# Nanobody designs against a CSD domain-containing protein

Target, a CSD domain-containing protein from unclassified Candidatus Omnitrophota: MQVGTISKIFHDGEYGKITTRNGQEAHFHKGCLWNTEFEELKEGQGVEFEIQPSYKGHLAFQIRLYIEEIGI

Starting nanobody, numbered sequentially along the chain: QVQLQESGGGLVQAGGSLRLSCAASERLDSRYVVGWFRQAPGREREFLAQIRWSDGSTYYAESVKDRTTISRDNAKNTVYLEMNNLNADDTGIYFCAANRRRSSGGRYGEDYWGQGTQVTVSS

This is the structural model for those sequences.
């Protein structure tokens, strides 16, 4: 389980990017989301996720909003 | 709160297939995602597949996607897992889990877990 921030959302394609805490980049599509909907995501939200290799680099899946404490 | 009950486990021969069911105690609305996980002895729980109730979209762990299918029957509030070409490494307890997102965004509802069903693959 890793932690990162949603860095970009591509609404037309229903996919986005996450920047991990150590500066790596992962991509995701709406099917990779666990506890939220794609339409509710905002750039800058903290997330927890798993990573697997893919043809296009790193794919994030099992994506959960990592949040409540930050929602100060 | 929704309760989940897995069924369909048992002994299966290597090279065979399994079909598991996960019945929900109440209607699953569009805010649910349901997934299958497994845990082999001495290992951490492993994600296998998920299905989103709003649009039926699916996602699979790469390690099993070529032999695994998740599906649902909305009328029965039931999610299925089929896995083919089983081997000994597929032995473990299979769990279904569900999450219902909160309408307010930024927060999520609790995960609801079934009790699990044992699958044992024999030669």
């Amino acid at each position: 389980m890793q932690v990162g921030t949603i860095s970009k959302i591509f609404h037309d394609g229903e996919y986005g990017k996450i920047t991990t805490r150590n500066g790596q980049e992962a991509h995701f599509h709406k099917g990779c989301l666990w506890n939220t909907e794609f339409e509710e995501l905002k750039e800058g939200q903290g997330v927890e996720f798993e990573i697997q290799p893919s043809y296009k680099g790193h794919l994030a899946f099992q994506i959960r909003l990592y949040i409540e404490e930050i929602g100060i | 709160q929704v309760q989940l009950q897995e069924s369909g486990g048992g002994l299966v021969q290597a090279g065979g297939s399994l079909r598991l069911s996960c019945a929900a105690s109440e209607r699953l609305d569009s805010r649910y995602v349901v997934g299958w996980f497994r845990q082999a002895p001495g290992r951490e729980r492993e994600f296998l597949a998920q299905i989103r109730w709003s649009d039926g979209s699916t996602y699979y762990a790469e390690s099993v996607k070529d032999r695994t299918t998740i599906s649902r029957d909305n009328a029965k509030n039931t999610v299925y897992l089929e896995m083919n070409n089983l081997n000994a490494d597929d032995t473990g307890i299979y769990f279904c889990a569900a999450n219902r997102r909160r309408s307010s965004g930024g927060r999520y509802g609790e995960d609801y877990w079934g009790q699990g069903t044992q699958v044992t693959v024999s030669s």

All structures and effects on binding were computed, and none was tested by experiment.

## The CDR loops and target Trp34

With S54G/R107W, predicted affinity fell below that of the starting design, the first parent. Binder Ser54 in CDR2 had only grazed target Glu37, and Gly54 lost that touch. Neither arginine nor tryptophan at CDR3 position 107 held a steady contact. These small differences did not explain the drop, and both swaps were discarded.

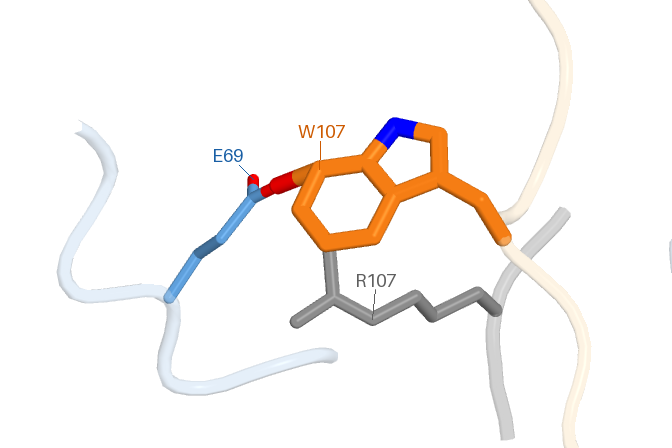
R107W near target Glu69, with the old binder laid onto the new pose, the old side chain in gray, the new one in orange and the target residue in blue. The close-ups each come from a single predicted structure, whose polar contacts are dashed; a bond that most other predictions lack is treated as absent in the text.

In predicted binding, the D111Y variant fell far short of the parent. Binder Asp111 in CDR3 had hydrogen-bonded to target Trp34 and formed a salt bridge with target Arg64. With tyrosine there, the complex could not be modeled reliably. A bulky neutral ring probably could not replace a compact carboxylate serving both partners.

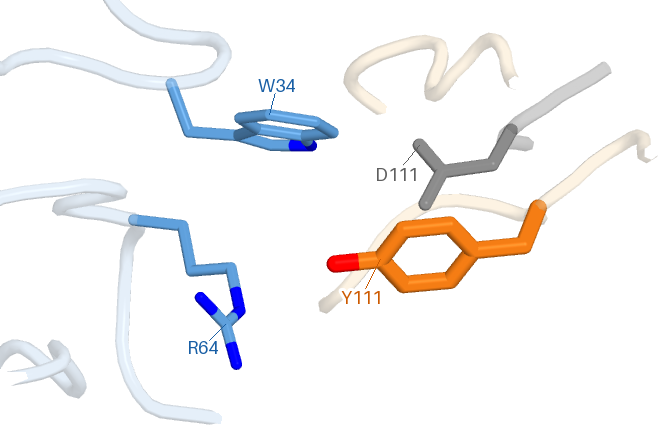
D111Y with target Trp34 and Arg64.

The modeled interface after G35P/A98L was plausibly much less stable. Binder Gly35 in CDR1 and Ala98 in CDR3 had each brushed target Trp34, and the variant found no convincing binding position. Added bulk or proline's backbone constraint may have disturbed this site, but the two swaps could not be judged separately.

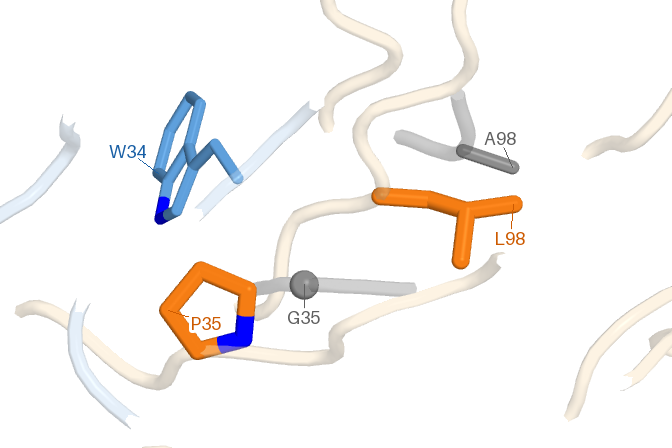
G35P/A98L with target Trp34.

## The CDR2 face

The Y59D variant was predicted to keep roughly the parent's affinity. Binder Tyr59 had rested against target His29, Gly31, Cys32, Leu59 and Phe61 and hydrogen-bonded to target Gln52. Aspartate kept the first three neighbors and gained a hydrogen bond to His29, but no longer reached the others. The new bond may have offset the losses. The parent kept its tyrosine.

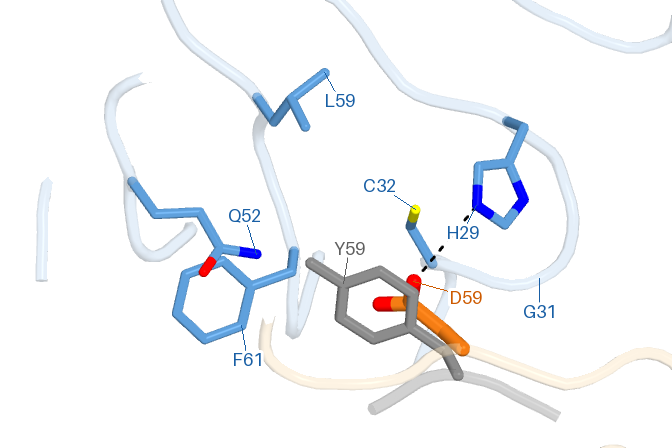
Y59D with target His29, Gly31, Cys32, Gln52, Leu59 and Phe61.

With S57L/S104G, the binder was expected to bind more tightly. Neither serine had made a lasting contact. Binder Leu57 now lay against target Lys30 and Gly31, while Gly104 in CDR3 lightly touched target Glu40. Binder Arg52 lost its hydrogen bond to the backbone of target Leu33 and sat near the like charge of Lys30. Leucine covering the lysine's hydrocarbon stem could explain the gain, although neither swap was tested alone. This design became the parent.

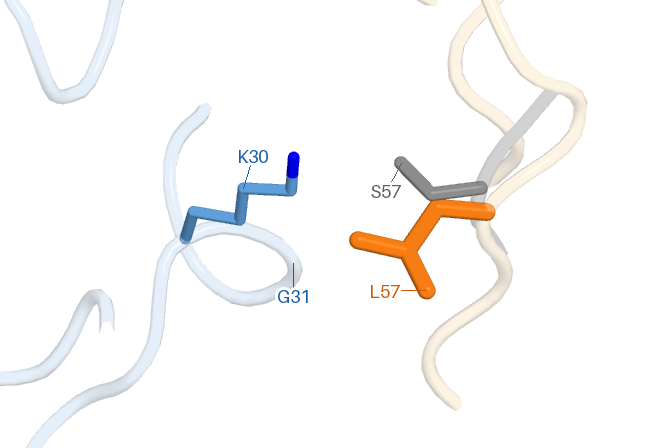
S57L with target Lys30 and Gly31.

## CDR3 and the target loop from Trp34 to Glu37

With R101S, computed affinity rose. Binder Arg101 had lain along target Asn35, Thr36 and Glu37, forming a salt bridge with the last. Serine kept the contacts with Thr36 and Glu37 and hydrogen-bonded to the glutamate, while binder Ala97 came to rest on target Trp34. A short polar side chain may have let the loop seat better while still satisfying the acid. R101S was carried into the parent.

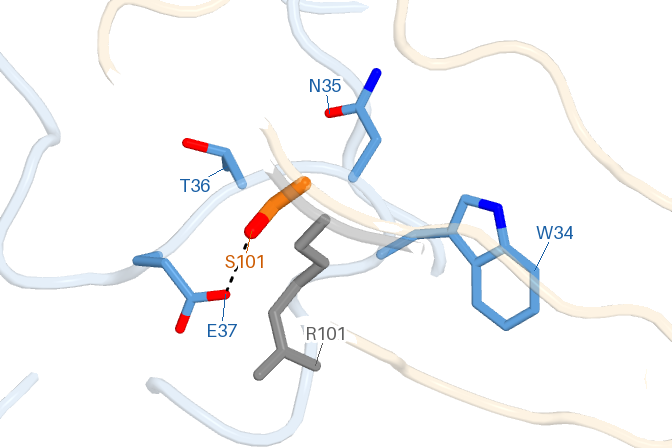
R101S with target Trp34, Asn35, Thr36 and Glu37.

The S103R variant's predicted binding paralleled the parent's. Binder Ser103 had only skimmed target Glu40, whereas arginine leaned on it and formed a salt bridge with target Glu37. Binder Tyr108 also gained contact with target Leu65. The cost of desolvating and ordering a long charged side chain may have canceled these gains, and the swap was not kept.

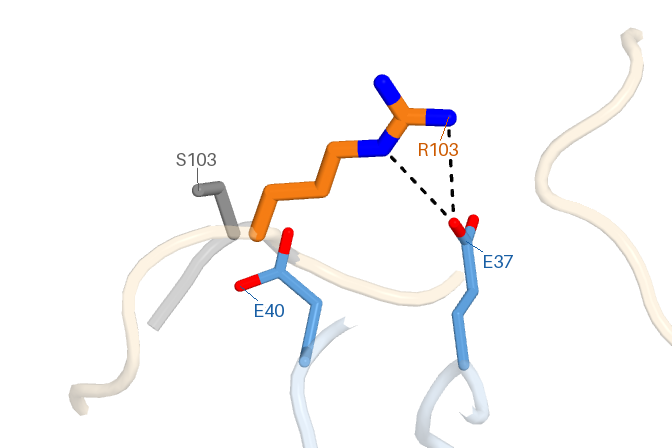
S103R with target Glu37 and Glu40.

After N99W/G106I, the modeled interface appeared far less stable. In the parent's CDR3, Asn99 had nestled against target Trp34 and Asn35, and Gly106 had faintly touched target Leu65 and Ile67. The variant gave no dependable complex. Both swaps added considerable bulk, so either might have crowded the interface or reshaped the loop.

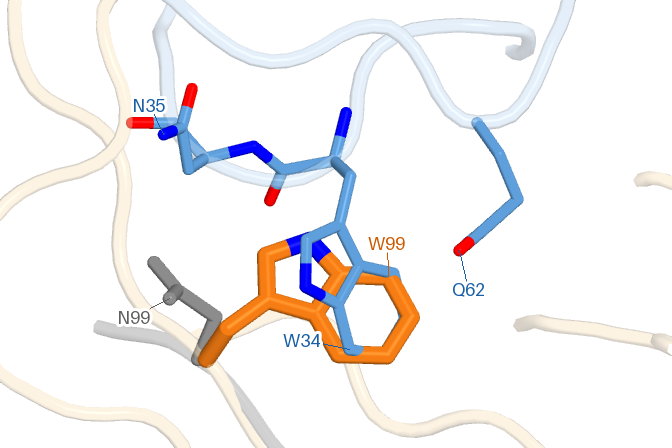
N99W, laid onto the parent's pose, with target Trp34, Asn35 and Gln62.

The N99Q/G109Y variant was predicted to lose much of its affinity. Glutamine lengthened the binder side chain beside target Trp34 and Asn35, while tyrosine replaced a CDR3 glycine with no steady target contact. Again the binder's placement was uncertain. Both designs that enlarged Asn99 were consistent with a tight fit there, but each also removed a glycine that the loop may have needed.

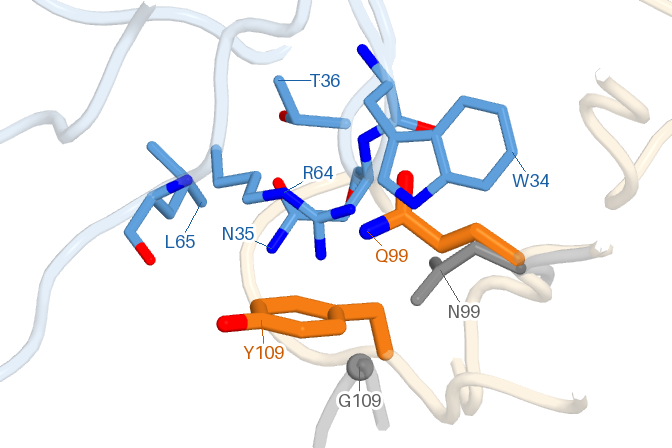
N99Q/G109Y, laid onto the parent's pose, with target Trp34, Asn35, Thr36, Arg64 and Leu65.

With G35S, the binder was expected to bind far less tightly. Binder Gly35 had made only slight contact with target Trp34, yet serine alone was enough to leave the model without a trustworthy arrangement. Glycine's value probably lay in the room it left for the tryptophan, or in the backbone shape it allowed.

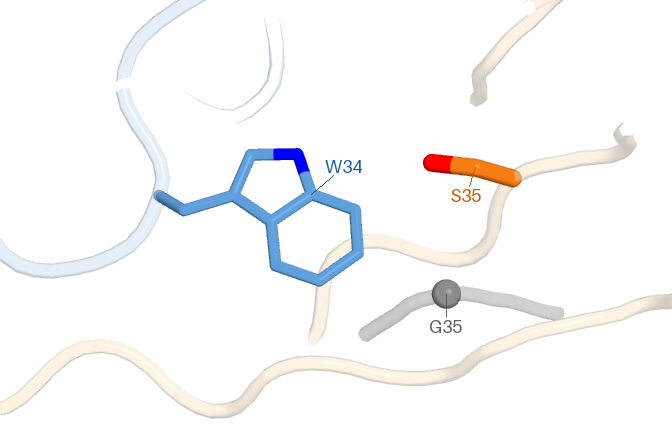
G35S with target Trp34.

## The target patches at Phe61 and Ile67

With Y59F, predicted affinity for the target increased. Binder Phe59 preserved tyrosine's packing against target His29, Gly31, Cys32, Leu59 and Phe61 but gave up the hydrogen bond to target Gln52. Binder Tyr108 also picked up contact with target Leu65. Since aspartate had shed the same bond without a net loss, the hydroxyl probably contributed little, and a plain ring may have been easier to bury. This design became the parent.

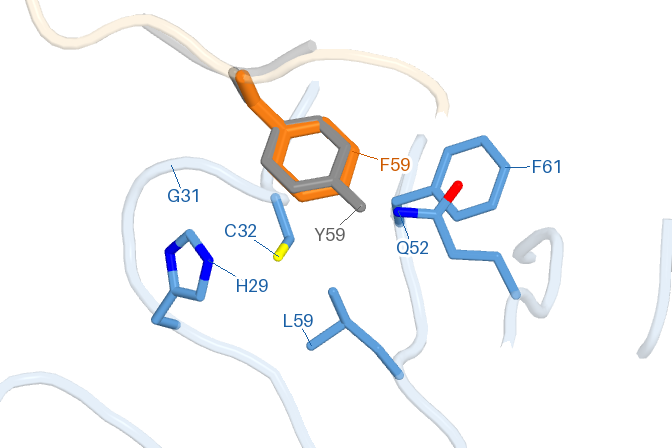
Y59F with target His29, Gly31, Cys32, Gln52, Leu59 and Phe61.

In modeled binding, the G35D/R107Q variant trailed the parent by a wide margin. Binder Gly35 had bordered target Trp34, and Arg107 had made glancing contact with target Glu69. No credible binding mode emerged. Given the serine result, aspartate at position 35 was the likelier cause, although the effect of R107Q was not isolated.

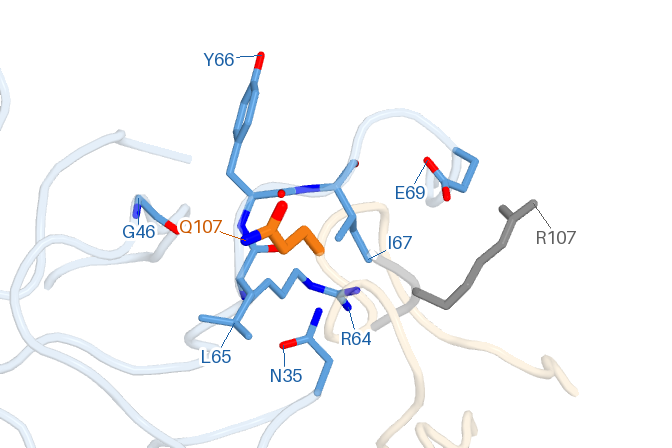
R107Q, laid onto the parent's pose, with target Asn35, Gly46, Arg64, Leu65, Tyr66, Ile67 and Glu69.

The modeled interface after Y108F was plausibly as stable as before. Binder Tyr108 in CDR3 had covered target Leu65 and Ile67, while phenylalanine met only Ile67. Neither the hydroxyl nor the Leu65 contact seemed to matter much, and the parent stood.

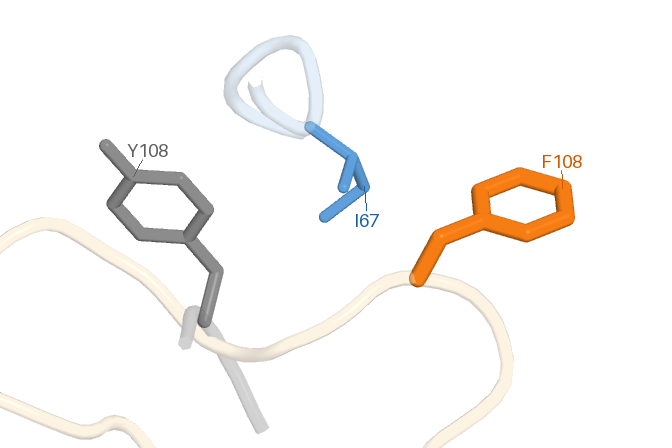
Y108F with target Ile67, the old binder laid onto the new pose.

The Y108G variant was also predicted to retain about the parent's affinity. The ring's packing on target Leu65 and Ile67 disappeared, but binder Gly108 made a backbone-to-backbone hydrogen bond with target Asn35. The backbone of binder Gly105 bonded to target Glu40, and binder Arg107 settled against Leu65. The loop apparently compensated by rearranging. The swap was not adopted.

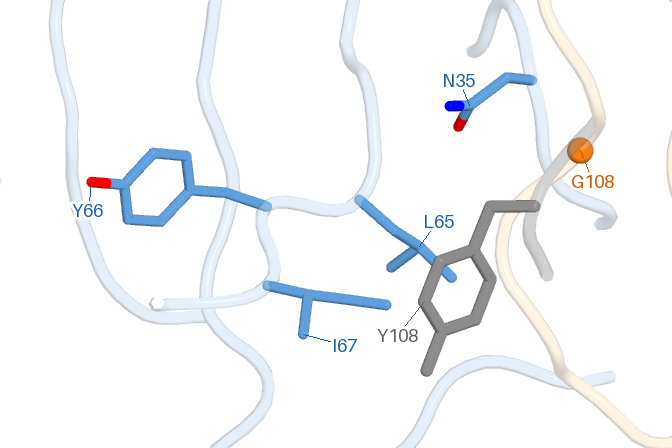
Y108G with target Asn35, Leu65, Tyr66 and Ile67.

## CDR1 and CDR2 at target Trp34 and Lys30

With V34Y, the binder was expected to bind less tightly. Valine and tyrosine at this CDR1 position both had only marginal contact with target Trp34, so the contacts offered no explanation. The larger ring may have disturbed the nanobody's own packing next to its Gly35. Valine stayed.

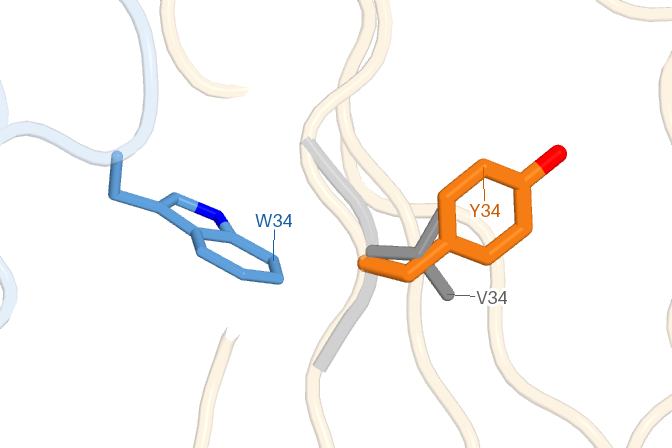
V34Y with target Trp34.

With D55T, computed affinity stayed about where it was. Binder Asp55 in CDR2 had formed a salt bridge with target Lys30, whereas threonine made no persistent contact. Binder Arg52 traded a hydrogen bond to the target backbone at Lys30 for one at Trp34, and binder Ala97 lost contact with that tryptophan. The salt bridge seemed dispensable, but the swap offered no advantage and was left out.

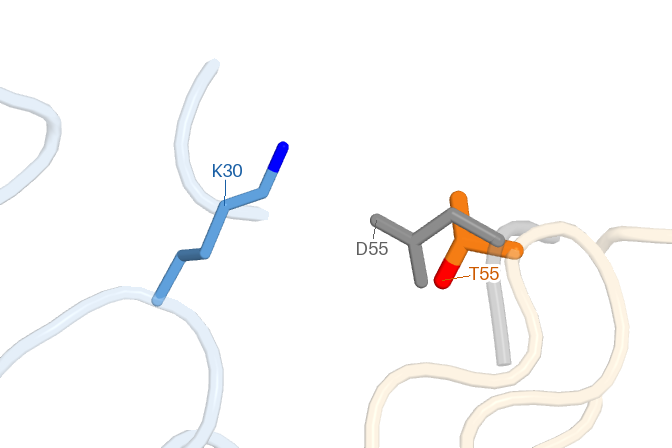
D55T with target Lys30.

## The whole interface

The best design carried S57L/Y59F/R101S/S104G. It had a confidently modeled interface and was predicted to bind far better than the starting nanobody.

Final sequence: QVQLQESGGGLVQAGGSLRLSCAASERLDSRYVVGWFRQAPGREREFLAQIRWSDGLTFYAESVKDRTTISRDNAKNTVYLEMNNLNADDTGIYFCAANRSRSGGGRYGEDYWGQGTQVTVSS

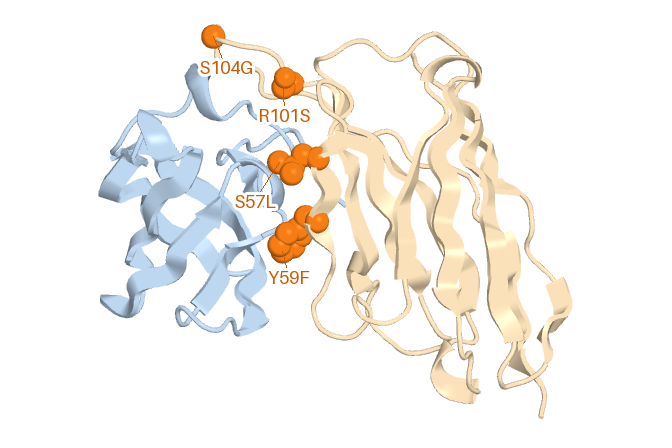
The final complex, with the target in pale blue, the binder in pale orange and side chains that differ from the start as orange spheres.

The predictions favored a close-fitting site for target Trp34, lined by binder Val33, Phe37, Gln50, Ala97, Asn99 and Asp111. They supported keeping glycine at binder position 35 and aspartate at 111, where it also paired with target Arg64. Binder Phe47 against target Phe61 and Gln62, and binder Gln50 and Arg52 bonding to the target backbone, also carried the modeled interface, although none was varied.

Predicted gains came with phenylalanine at binder position 59, a small hydrogen-bonding serine at 101 beside target Glu37, and Leu57 over target Lys30 and Gly31, introduced together with Gly104. Position 108 tolerated either a ring or glycine. Salt bridges were a poor guide, since adding one at 103 or removing one at 55 made little difference.

The changes to avoid, by these predictions, were any side chain at binder position 35, tyrosine at 34 or 111, the S54G/R107W pair and, less certainly, extra bulk at 98 or 99 or in place of the CDR3 glycines at 106 and 109.